Nanobody variants against Arabidopsis CYP23

Target, the peptidyl-prolyl cis-trans isomerase CYP23 of Arabidopsis thaliana: LPHEPELGSARVVFQTSYGDIEFGFYPTVAPKTVDHIFKLVRLGGYNTNHFFRVDKGFVAQVADVASGRSAPMNEEQRKEAEKKIVGEFSDVKHVRGTLSMGRYDDPNSAQSSFSMLLGNAPHLDRQYAVFGKVTKGDETLSKLEEVPTRREGIFVMPTERITILSTYYYDTKMESCEEERSVLKRRLQASFVEVERQRMKCFP

Starting nanobody (VHH): QLQLVESGGGLVQAGGSLRLSCTASGSSDAMGWFRQGPGKEREFVAVIDLLIDKIYYVDSVKGRFTISRDNAKNTLYLQMNSLKSEDTAVYYCAATTPFSDGWRYWGKGTRVTVSS

Co-folded model of the target and the binder:
Amino acid sequence: LPHEPELGSARVVFQTSYGDIEFGFYPTVAPKTVDHIFKLVRLGGYNTNHFFRVDKGFVAQVADVASGRSAPMNEEQRKEAEKKIVGEFSDVKHVRGTLSMGRYDDPNSAQSSFSMLLGNAPHLDRQYAVFGKVTKGDETLSKLEEVPTRREGIFVMPTERITILSTYYYDTKMESCEEERSVLKRRLQASFVEVERQRMKCFP
Amino acid sequence: QLQLVESGGGLVQAGGSLRLSCTASGSSDAMGWFRQGPGKEREFVAVIDLLIDKIYYVDSVKGRFTISRDNAKNTLYLQMNSLKSEDTAVYYCAATTPFSDGWRYWGKGTRVTVSS
Repeated sequence: LPHEPELGSARVVFQTSYGDIEFGFYPTVAPKTVDHIFKLVRLGGYNTNHFFRVDKGFVAQVADVASGRSAPMNEEQRKEAEKKIVGEFSDVKHVRGTLSMGRYDDPNSAQSSFSMLLGNAPHLDRQYAVFGKVTKGDETLSKLEEVPTRREGIFVMPTERITILSTYYYDTKMESCEEERSVLKRRLQASFVEVERQRMKCFP
Repeated sequence: QLQLVESGGGLVQAGGSLRLSCTASGSSDAMGWFRQGPGKEREFVAVIDLLIDKIYYVDSVKGRFTISRDNAKNTLYLQMNSLKSEDTAVYYCAATTPFSDGWRYWGKGTRVTVSS
């Protein structure tokens, strides 16, 4: 039984006050989704965004960047954020640690919101595009699951904002970027502009 | 683009009943009712998650309001019994999907006035 697809070499780190969460992509499973999300990451699109939803045992969901950031978007970020991505549905199961795209009623309406699964969710299988998995920081996900929340219908939302303070990315095959990655890894608060410039220099 | 059209609002005496309807132009994975009273922020009233068949109510309406859906007609209902003056509001139908960034689709609203 085939189970886990090949993980690509790119890694993304979201840094929060609860700790870091690192994830990788499945480029053969969801190539257009992966290209889009990683481009948003490279543009700094998730900086100052947040987890608007944390439903224990189900999902920790990242808000759409067009409305979820506290910092304004520049033109490049806006152009990428408004794109709609076709549904790349597959047989990869929704289990803890998988990344899955948000969408509306149109199966080809995904933009930038996505979830990190906190448990098994088979009702989402083949209905939502799985595009990657968490590779480090499961303990951070566990801390998020314990924050105070309130319910607004189907959305279980943190009572205090869980901000993505900074982001960085690296490629597991690029040893020459280890020094720069180490510097970026130590930041707990981001100068949105300065962090983005450093990361752009290090990635091929 | 999903469109939602509410109907059934009106004037009713305290203690009375009213049934709101919301017809959707297509399907969605979650639907519900919100309301906005005079000078207040909009609040959730009742929501149904259509993927897992789970229903949520705000505490102030539990036991008095019932949400239901006719899948064949893409119509959502809110049966409101034992109405109180505090229920006076514009009632909005809303729809979303489990992984959207919130409640994305909204109707224009239907006014409910509860007179004492």

The site on CYP23 includes strand residues R53, F58 and Q61, helical H123 and L124, loop residues R103, Y104, D105 and Y128, and the stretch from R151 to F155. Numbering runs sequentially along each chain and follows no antibody scheme.

Every structure and every effect on binding here is computed, not measured. Each step mutates the nanobody and is compared with the parent sequence, the best design so far, which is replaced only when a variant outranks it. The starting nanobody has no reliably modelled position on the target.

Problem 1. Is complex formation favoured or disfavoured by D29I+P98D, in CDR1 and CDR3?

Solution. Disfavoured, in the prediction. CDR1 trades an acid for a hydrophobic side chain, while CDR3 trades a rigid proline for an acid. Neither version docks convincingly, so contacts cannot explain the decline.

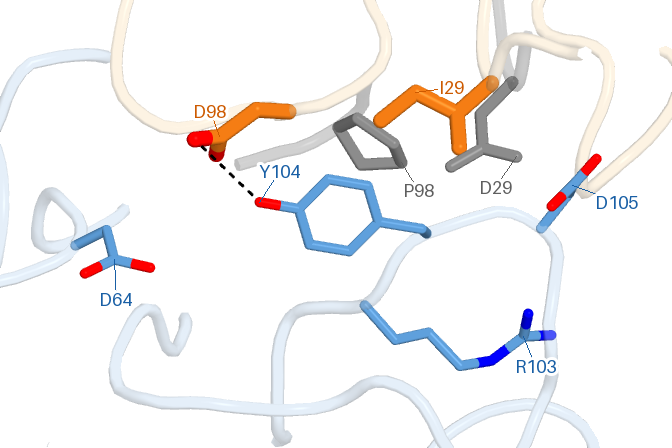
P98D and D29I near target D64, R103, Y104 and D105, with the old binder overlaid on the new pose, old side chains gray, new ones orange and target residues blue. In every panel, a dashed line is a polar contact in that particular model; the description keeps to bonds found in a majority of the models.

Problem 2. Does P98K+S100K+G102Y improve or worsen binding?

Solution. It is predicted to worsen it. CDR3 gains two long, positive side chains and an aromatic ring in place of a flexible glycine. The binding mode stays uncertain, and no single mutation can be blamed.

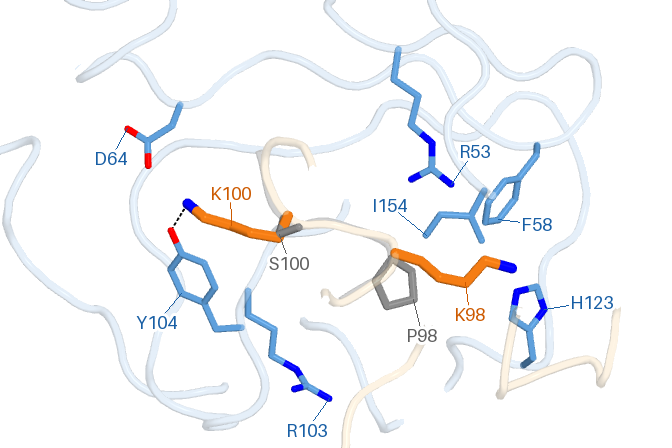
S100K and P98K, with target R53, F58, D64 and Y104.

Problem 3. Would I52D+R104F hurt how this binder sticks to the target?

Solution. No, it is expected to have no real effect. Adding an acid to CDR2 and swapping a CDR3 arginine for phenylalanine makes the binder more negative without settling its placement. The parent sequence stays.

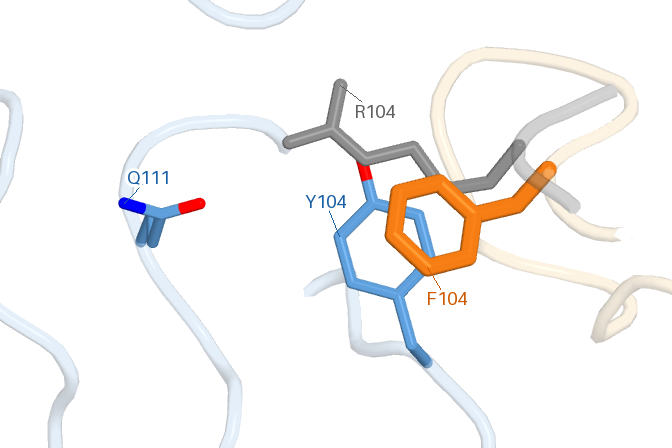
R104F beside target Y104 and Q111.

Problem 4. Is complex formation favoured or disfavoured by T97L+D101N?

Solution. Disfavoured, as modelled. CDR3 loses a hydroxyl at 97 and a negative charge at 101. With no dependable pose before or after, the cause remains open.

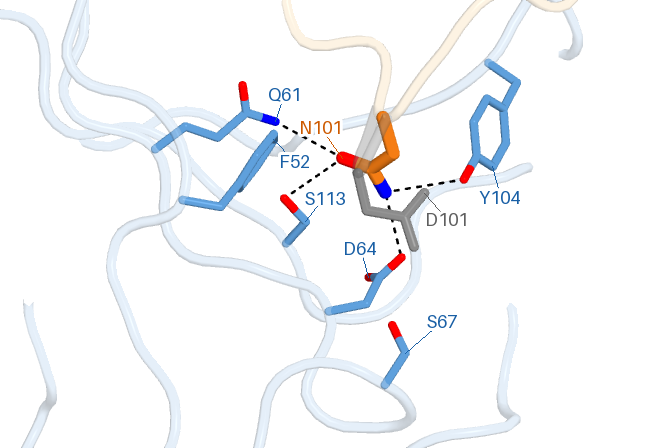
D101N among target F52, Q61, D64 and Y104.

Problem 5. Can you tell whether T96W improves or worsens binding?

Solution. It worsens predicted binding. A small side chain near the start of CDR3 becomes a bulky indole. It may be hard to accommodate, but neither complex is certain enough to show this.

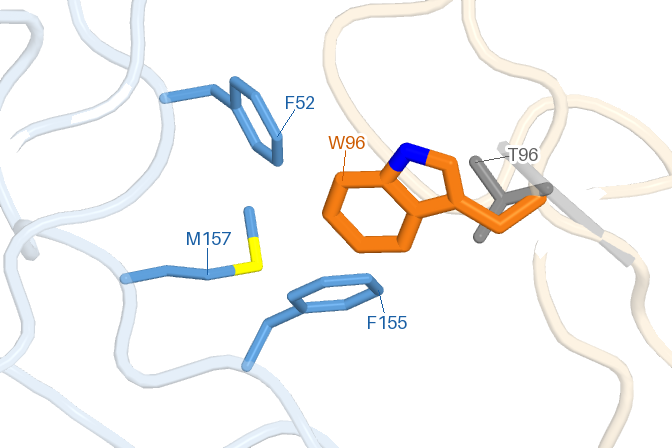
T96W near target F52, F155 and M157, with the old binder overlaid on the new pose.

Problem 6. Would T97R+W103V hurt the binder's hold on the target?

Solution. Yes, it is predicted to hurt. CDR3 acquires a long, charged side chain and gives up a broad aromatic surface. Either could matter, and the unresolved docking offers no way to choose.

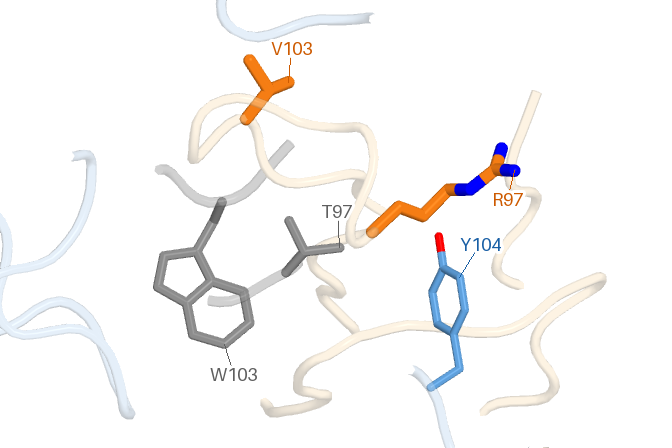
T97R and W103V with target Y104, the old binder superimposed on the new pose.

Problem 7. Is complex formation favoured or disfavoured by S27N+S100F+Y105M?

Solution. Disfavoured, by computation. A CDR1 serine becomes an amide, and CDR3 gains a ring at 100 while losing one at 105. There are no trustworthy contacts to interpret.

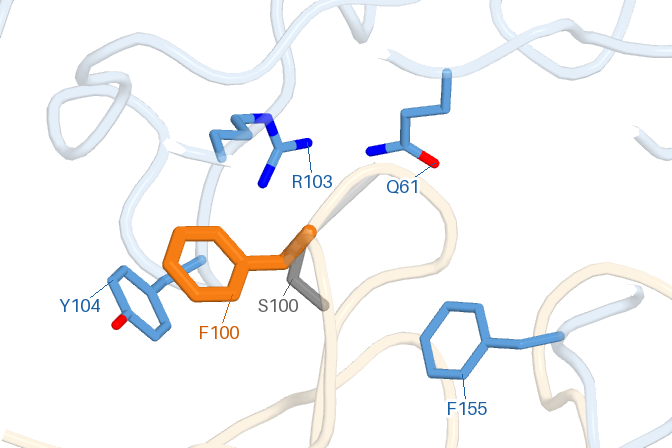
S100F with target Q61, R103, Y104 and F155.

Problem 8. Does D49N+S100L+D101N improve or worsen binding?

Solution. Neither; the prediction looks neutral. Acids in CDR2 and CDR3 become amides, and position 100 becomes larger and hydrophobic. The nanobody still has no clear placement, and the mutations are not kept.

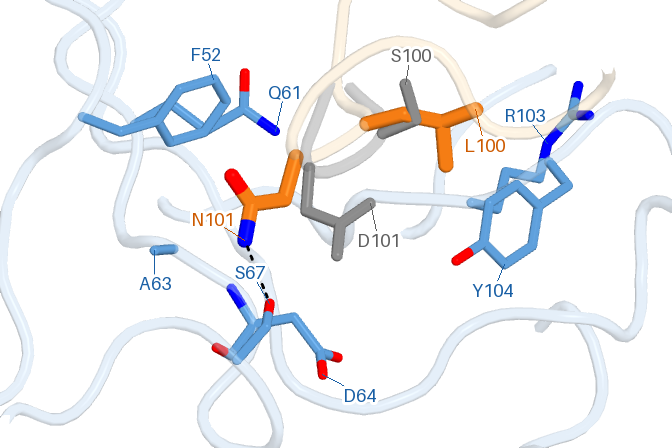
D101N and S100L near target Q61, D64, R103 and Y104.

Problem 9. Would P98H+R104W hurt how the binder sticks?

Solution. Yes, weaker binding is expected. Two aromatic side chains replace a proline and an arginine in CDR3. The pose remains too uncertain to supply a reason.

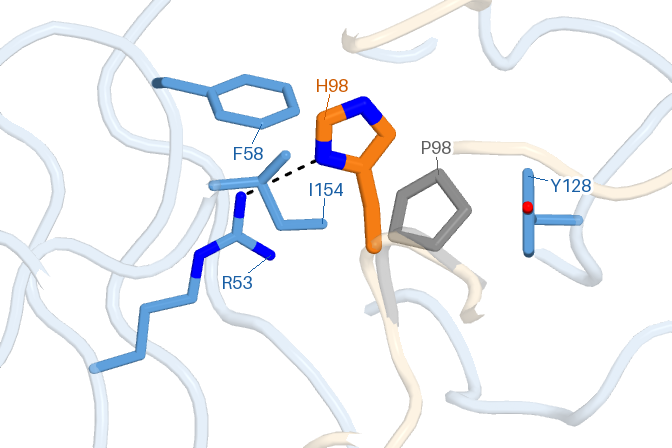
P98H among target R53, F58, Y128 and I154.

Problem 10. Is complex formation favoured or disfavoured by P98I?

Solution. Strongly favoured in the prediction, and this variant becomes the parent sequence. The previously unplaced nanobody now adopts a well-defined pose. Its I98 backbone hydrogen bonds to target R53 and Y128, while the residue nestles against target F58, L124 and Y128.

A branched hydrocarbon plausibly suits this hydrophobic patch. Removing proline may not suffice, since aspartate, lysine and histidine here yield no clear pose, although each comes with other mutations.

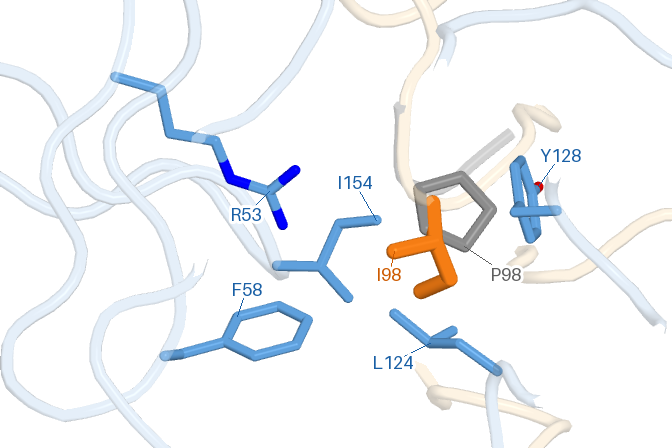
P98I with target R53, F58, L124 and Y128.

Problem 11. Can you tell whether D101M+W103F+R104I, all in CDR3, improves or worsens binding?

Solution. Neither; predicted binding is about the same, so the parent sequence stays. The hydrogen bonds from binder D101 and R104 to target Y104 disappear, though I104 still touches that ring and M101 reaches target F52 and A63. Binder F103 keeps the contact with target F155 but lacks tryptophan's bond to the target E152 backbone. Binder L2 and Y105 gain hydrogen bonds to target D105, so gains may offset losses.

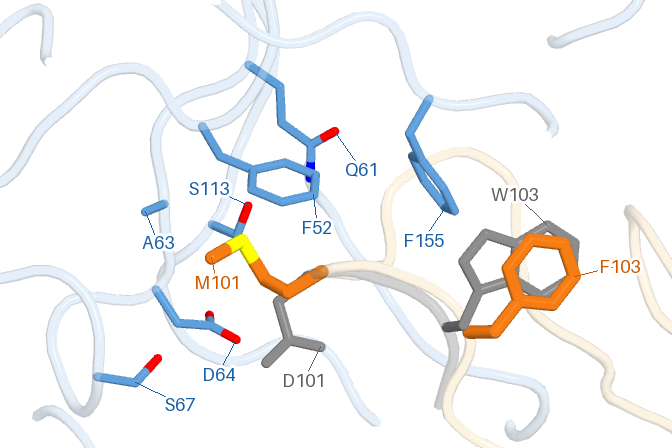
D101M and W103F near target F52, A63 and F155.

Problem 12. Would S27H+D49L+S100M, spanning all three CDRs, hurt binding?

Solution. Yes, it is predicted to hurt badly. In the parent sequence, S27 only grazes target D105, D49 rests on target I154, and S100 lies against target Y104 with its backbone bonded to target Q61. The variant loses its defined pose. Crowding at 49 or 100 is plausible, but neither is tested alone here.

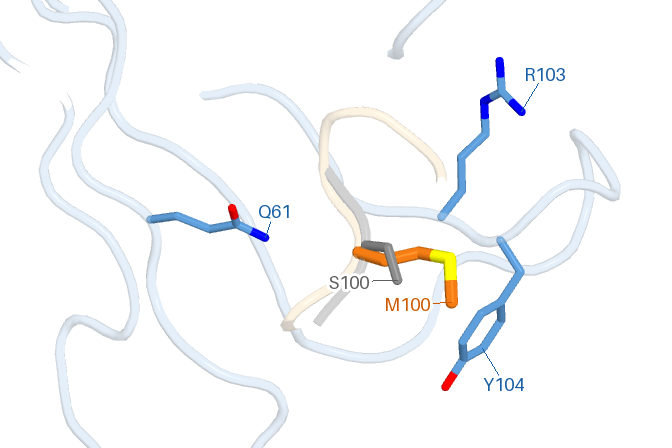
S100M beside target Q61, R103 and Y104.

Problem 13. Is complex formation favoured or disfavoured by A30W, in CDR1?

Solution. Strongly disfavoured, as modelled. Binder A30 sits against target I154, and with tryptophan there the nanobody can no longer be placed reliably. A space that fits a methyl group probably cannot take an indole.

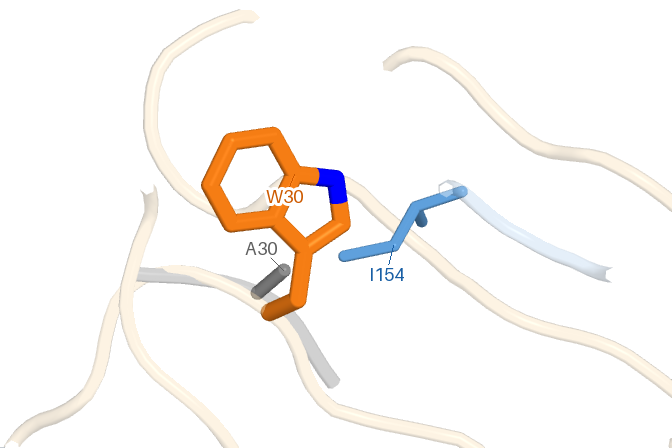
A30W next to target I154.

Problem 14. Does S100P improve or worsen binding?

Solution. It greatly worsens predicted binding. Proline keeps serine's backbone bond to target Q61 and its contact with target Y104, and even adds target F155. Other CDR3 contacts appear too, but binder I98 leaves target L124, and target Y104 loses its packing with binder D101 and its hydrogen bond with binder R104. Proline's constrained backbone may shift the loop, so extra contacts need not mean a better fit.

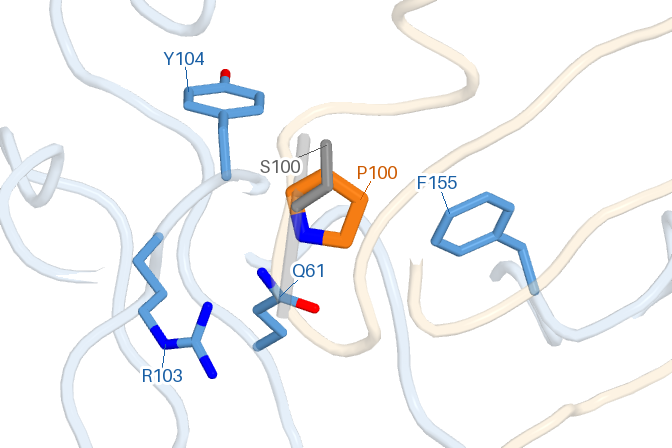
S100P with target Q61, R103, Y104 and F155.

Problem 15. Would T96S+D101N+G102D hurt how the binder sticks?

Solution. Yes, it is expected to hurt. Binder T96 leans on target F155, which the smaller serine only brushes. Residue 101 moves from target Y104 to target D64, hydrogen bonding to its backbone, and residue 102 makes little contact either way. Binder W103 gains a contact with target I154 as binder D49 loses one. Looser packing at 96 may contribute, but the effects cannot be separated.

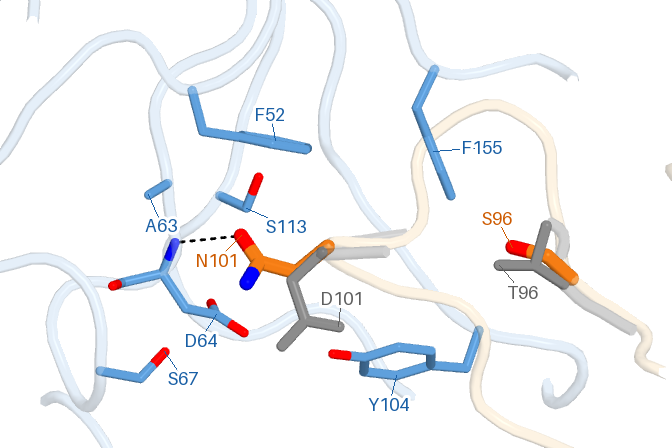
D101N and T96S near target D64, Y104 and F155.

Problem 16. Is complex formation favoured or disfavoured by V47W+F99Y+W103Y?

Solution. Strongly disfavoured, by computation. Binder W47, just before CDR2, keeps valine's contact with target G153 and adds I154. Binder Y103 bonds to the target backbone at I154 as well as E152, while binder D49 and T96 lose their packing.

Binder Y99 retains phenylalanine's target neighbours V59, S100, S115, L124 and Y128. Burying a hydroxyl there with no new hydrogen bond could be costly, although the contacts do not clearly explain so large a drop.

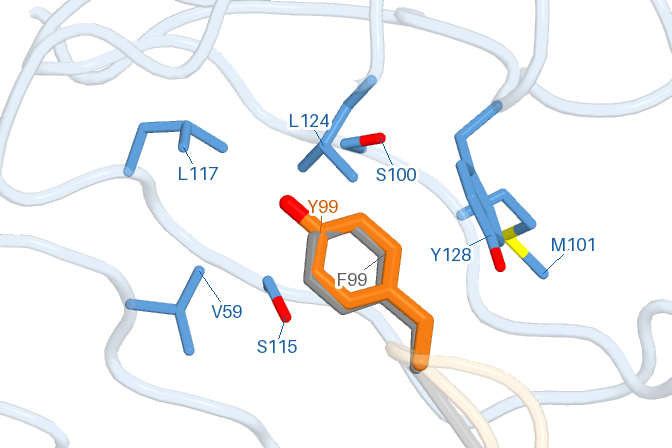
F99Y among target V59, S100, S115, L124 and Y128.

Problem 17. Can you tell whether F99L+D101P improves or worsens binding?

Solution. It improves predicted binding, and both mutations join P98I in the parent sequence. Binder L99 keeps the backbone bond to target Q61 and the packing against L124 and Y128, but no longer reaches target V59, S100 or S115. Binder P101 fits against target D64, Y104 and S113, while binder positions 101 and 104 stop hydrogen bonding to target Y104.

Proline may steady this part of the loop and avoid placing an acid near target D64. Neither mutation is tested alone, so the credit belongs to the pair.

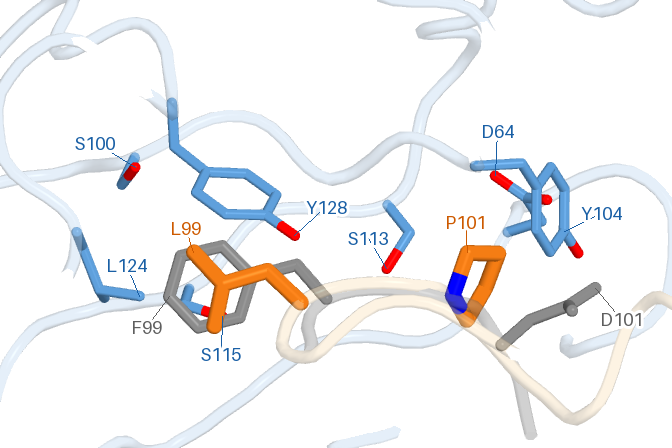
F99L and D101P with target D64, Y104, S113, L124 and Y128.

Problem 18. Would T97W+S100Q+G102T hurt the binder's hold on the target?

Solution. Yes, a large loss is predicted. Binder W97 spreads over target Y104, D105 and Y128 but forfeits threonine's hydrogen bond to the target R103 backbone. Binder Q100 touches target R103 and Y104 but loses the backbone bond to Q61, and residue 102 stays peripheral. Binder I98 and P101 also part from target L124 and Y104, respectively. The added bulk probably unseats CDR3, despite new hydrogen bonds elsewhere.

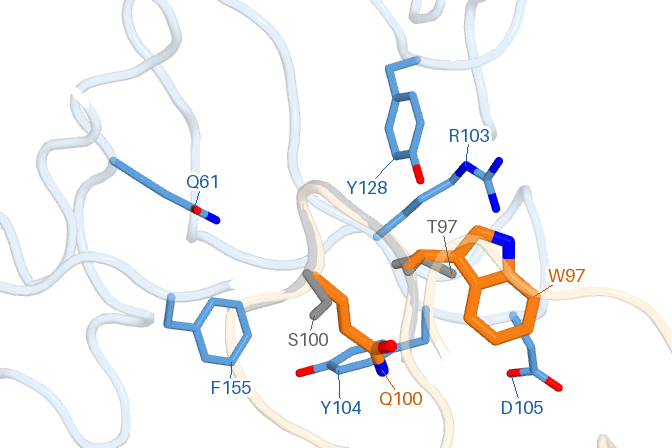
T97W and S100Q near target Q61, R103, Y104, D105 and Y128.

Problem 19. Is complex formation favoured or disfavoured by D29E+I52R+S100A?

Solution. Favoured in the prediction, and all three mutations are kept. Binder E29 retains aspartate's hydrogen bond to target Y128, now lies against that ring, and forms a salt bridge with target R103. Binder R52 touches target H123 as isoleucine does, and A100 preserves serine's contacts with target Q61 and Y104. Binder Y56 loses contact with target I154. Glutamate's longer reach is a plausible source of the gain, though this step does not isolate it.

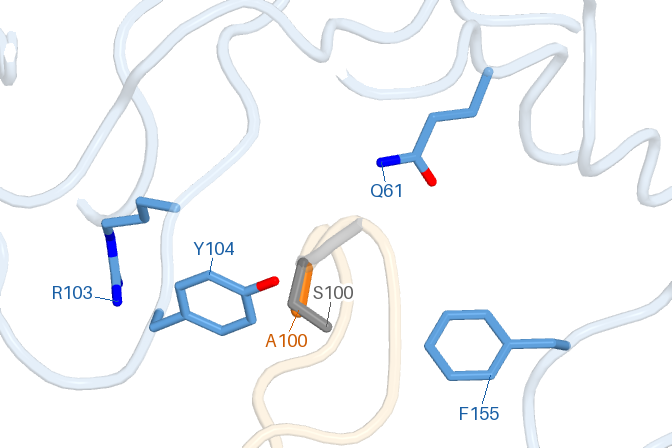
S100A beside target Q61, R103, Y104 and F155.

The best design of the series carries D29E+I52R+P98I+F99L+S100A+D101P. It ranks far above the start, and its interface is predicted with confidence.

Its sequence is: QLQLVESGGGLVQAGGSLRLSCTASGSSEAMGWFRQGPGKEREFVAVIDLLRDKIYYVDSVKGRFTISRDNAKNTLYLQMNSLKSEDTAVYYCAATTILAPGWRYWGKGTRVTVSS

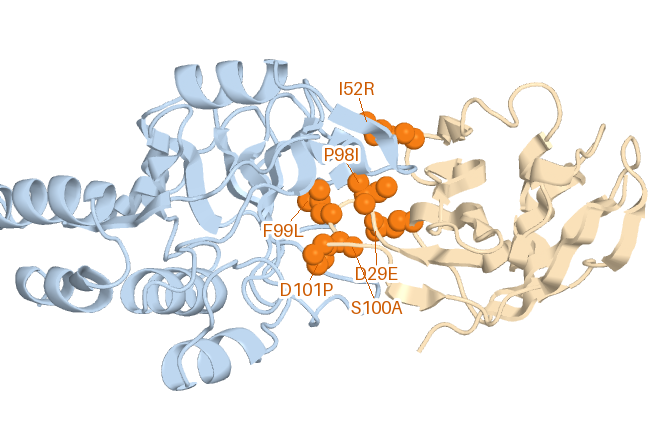
The whole final complex, with the target pale blue, the binder pale orange and side chains that differ from the start as orange spheres.

Against CYP23, the predictions favour an interface carried by binder CDR3 positions 97 to 101. The clearest preference is for isoleucine at 98, against target F58 and L124. Around it, they favour threonine at 97 to bond with the target R103 backbone, nonpolar leucine at 99 against target L124 and Y128, small alanine or serine at 100, and proline at 101 beside target Y104. This stretch also offers its backbone to target R53, Q61 and Y128.

Support comes from a small binder residue at 30 against target I154, glutamate at 29 reaching target R103, and binder T96 and an aromatic residue at 103 against target F155. Many of these preferences rest on combined mutations. Single mutations argue directly against tryptophan at binder 30 or 96 and proline at 100. More tentatively, the predictions advise avoiding charged or polar residues at 98, tyrosine at 99, and bulk at 97 or 100.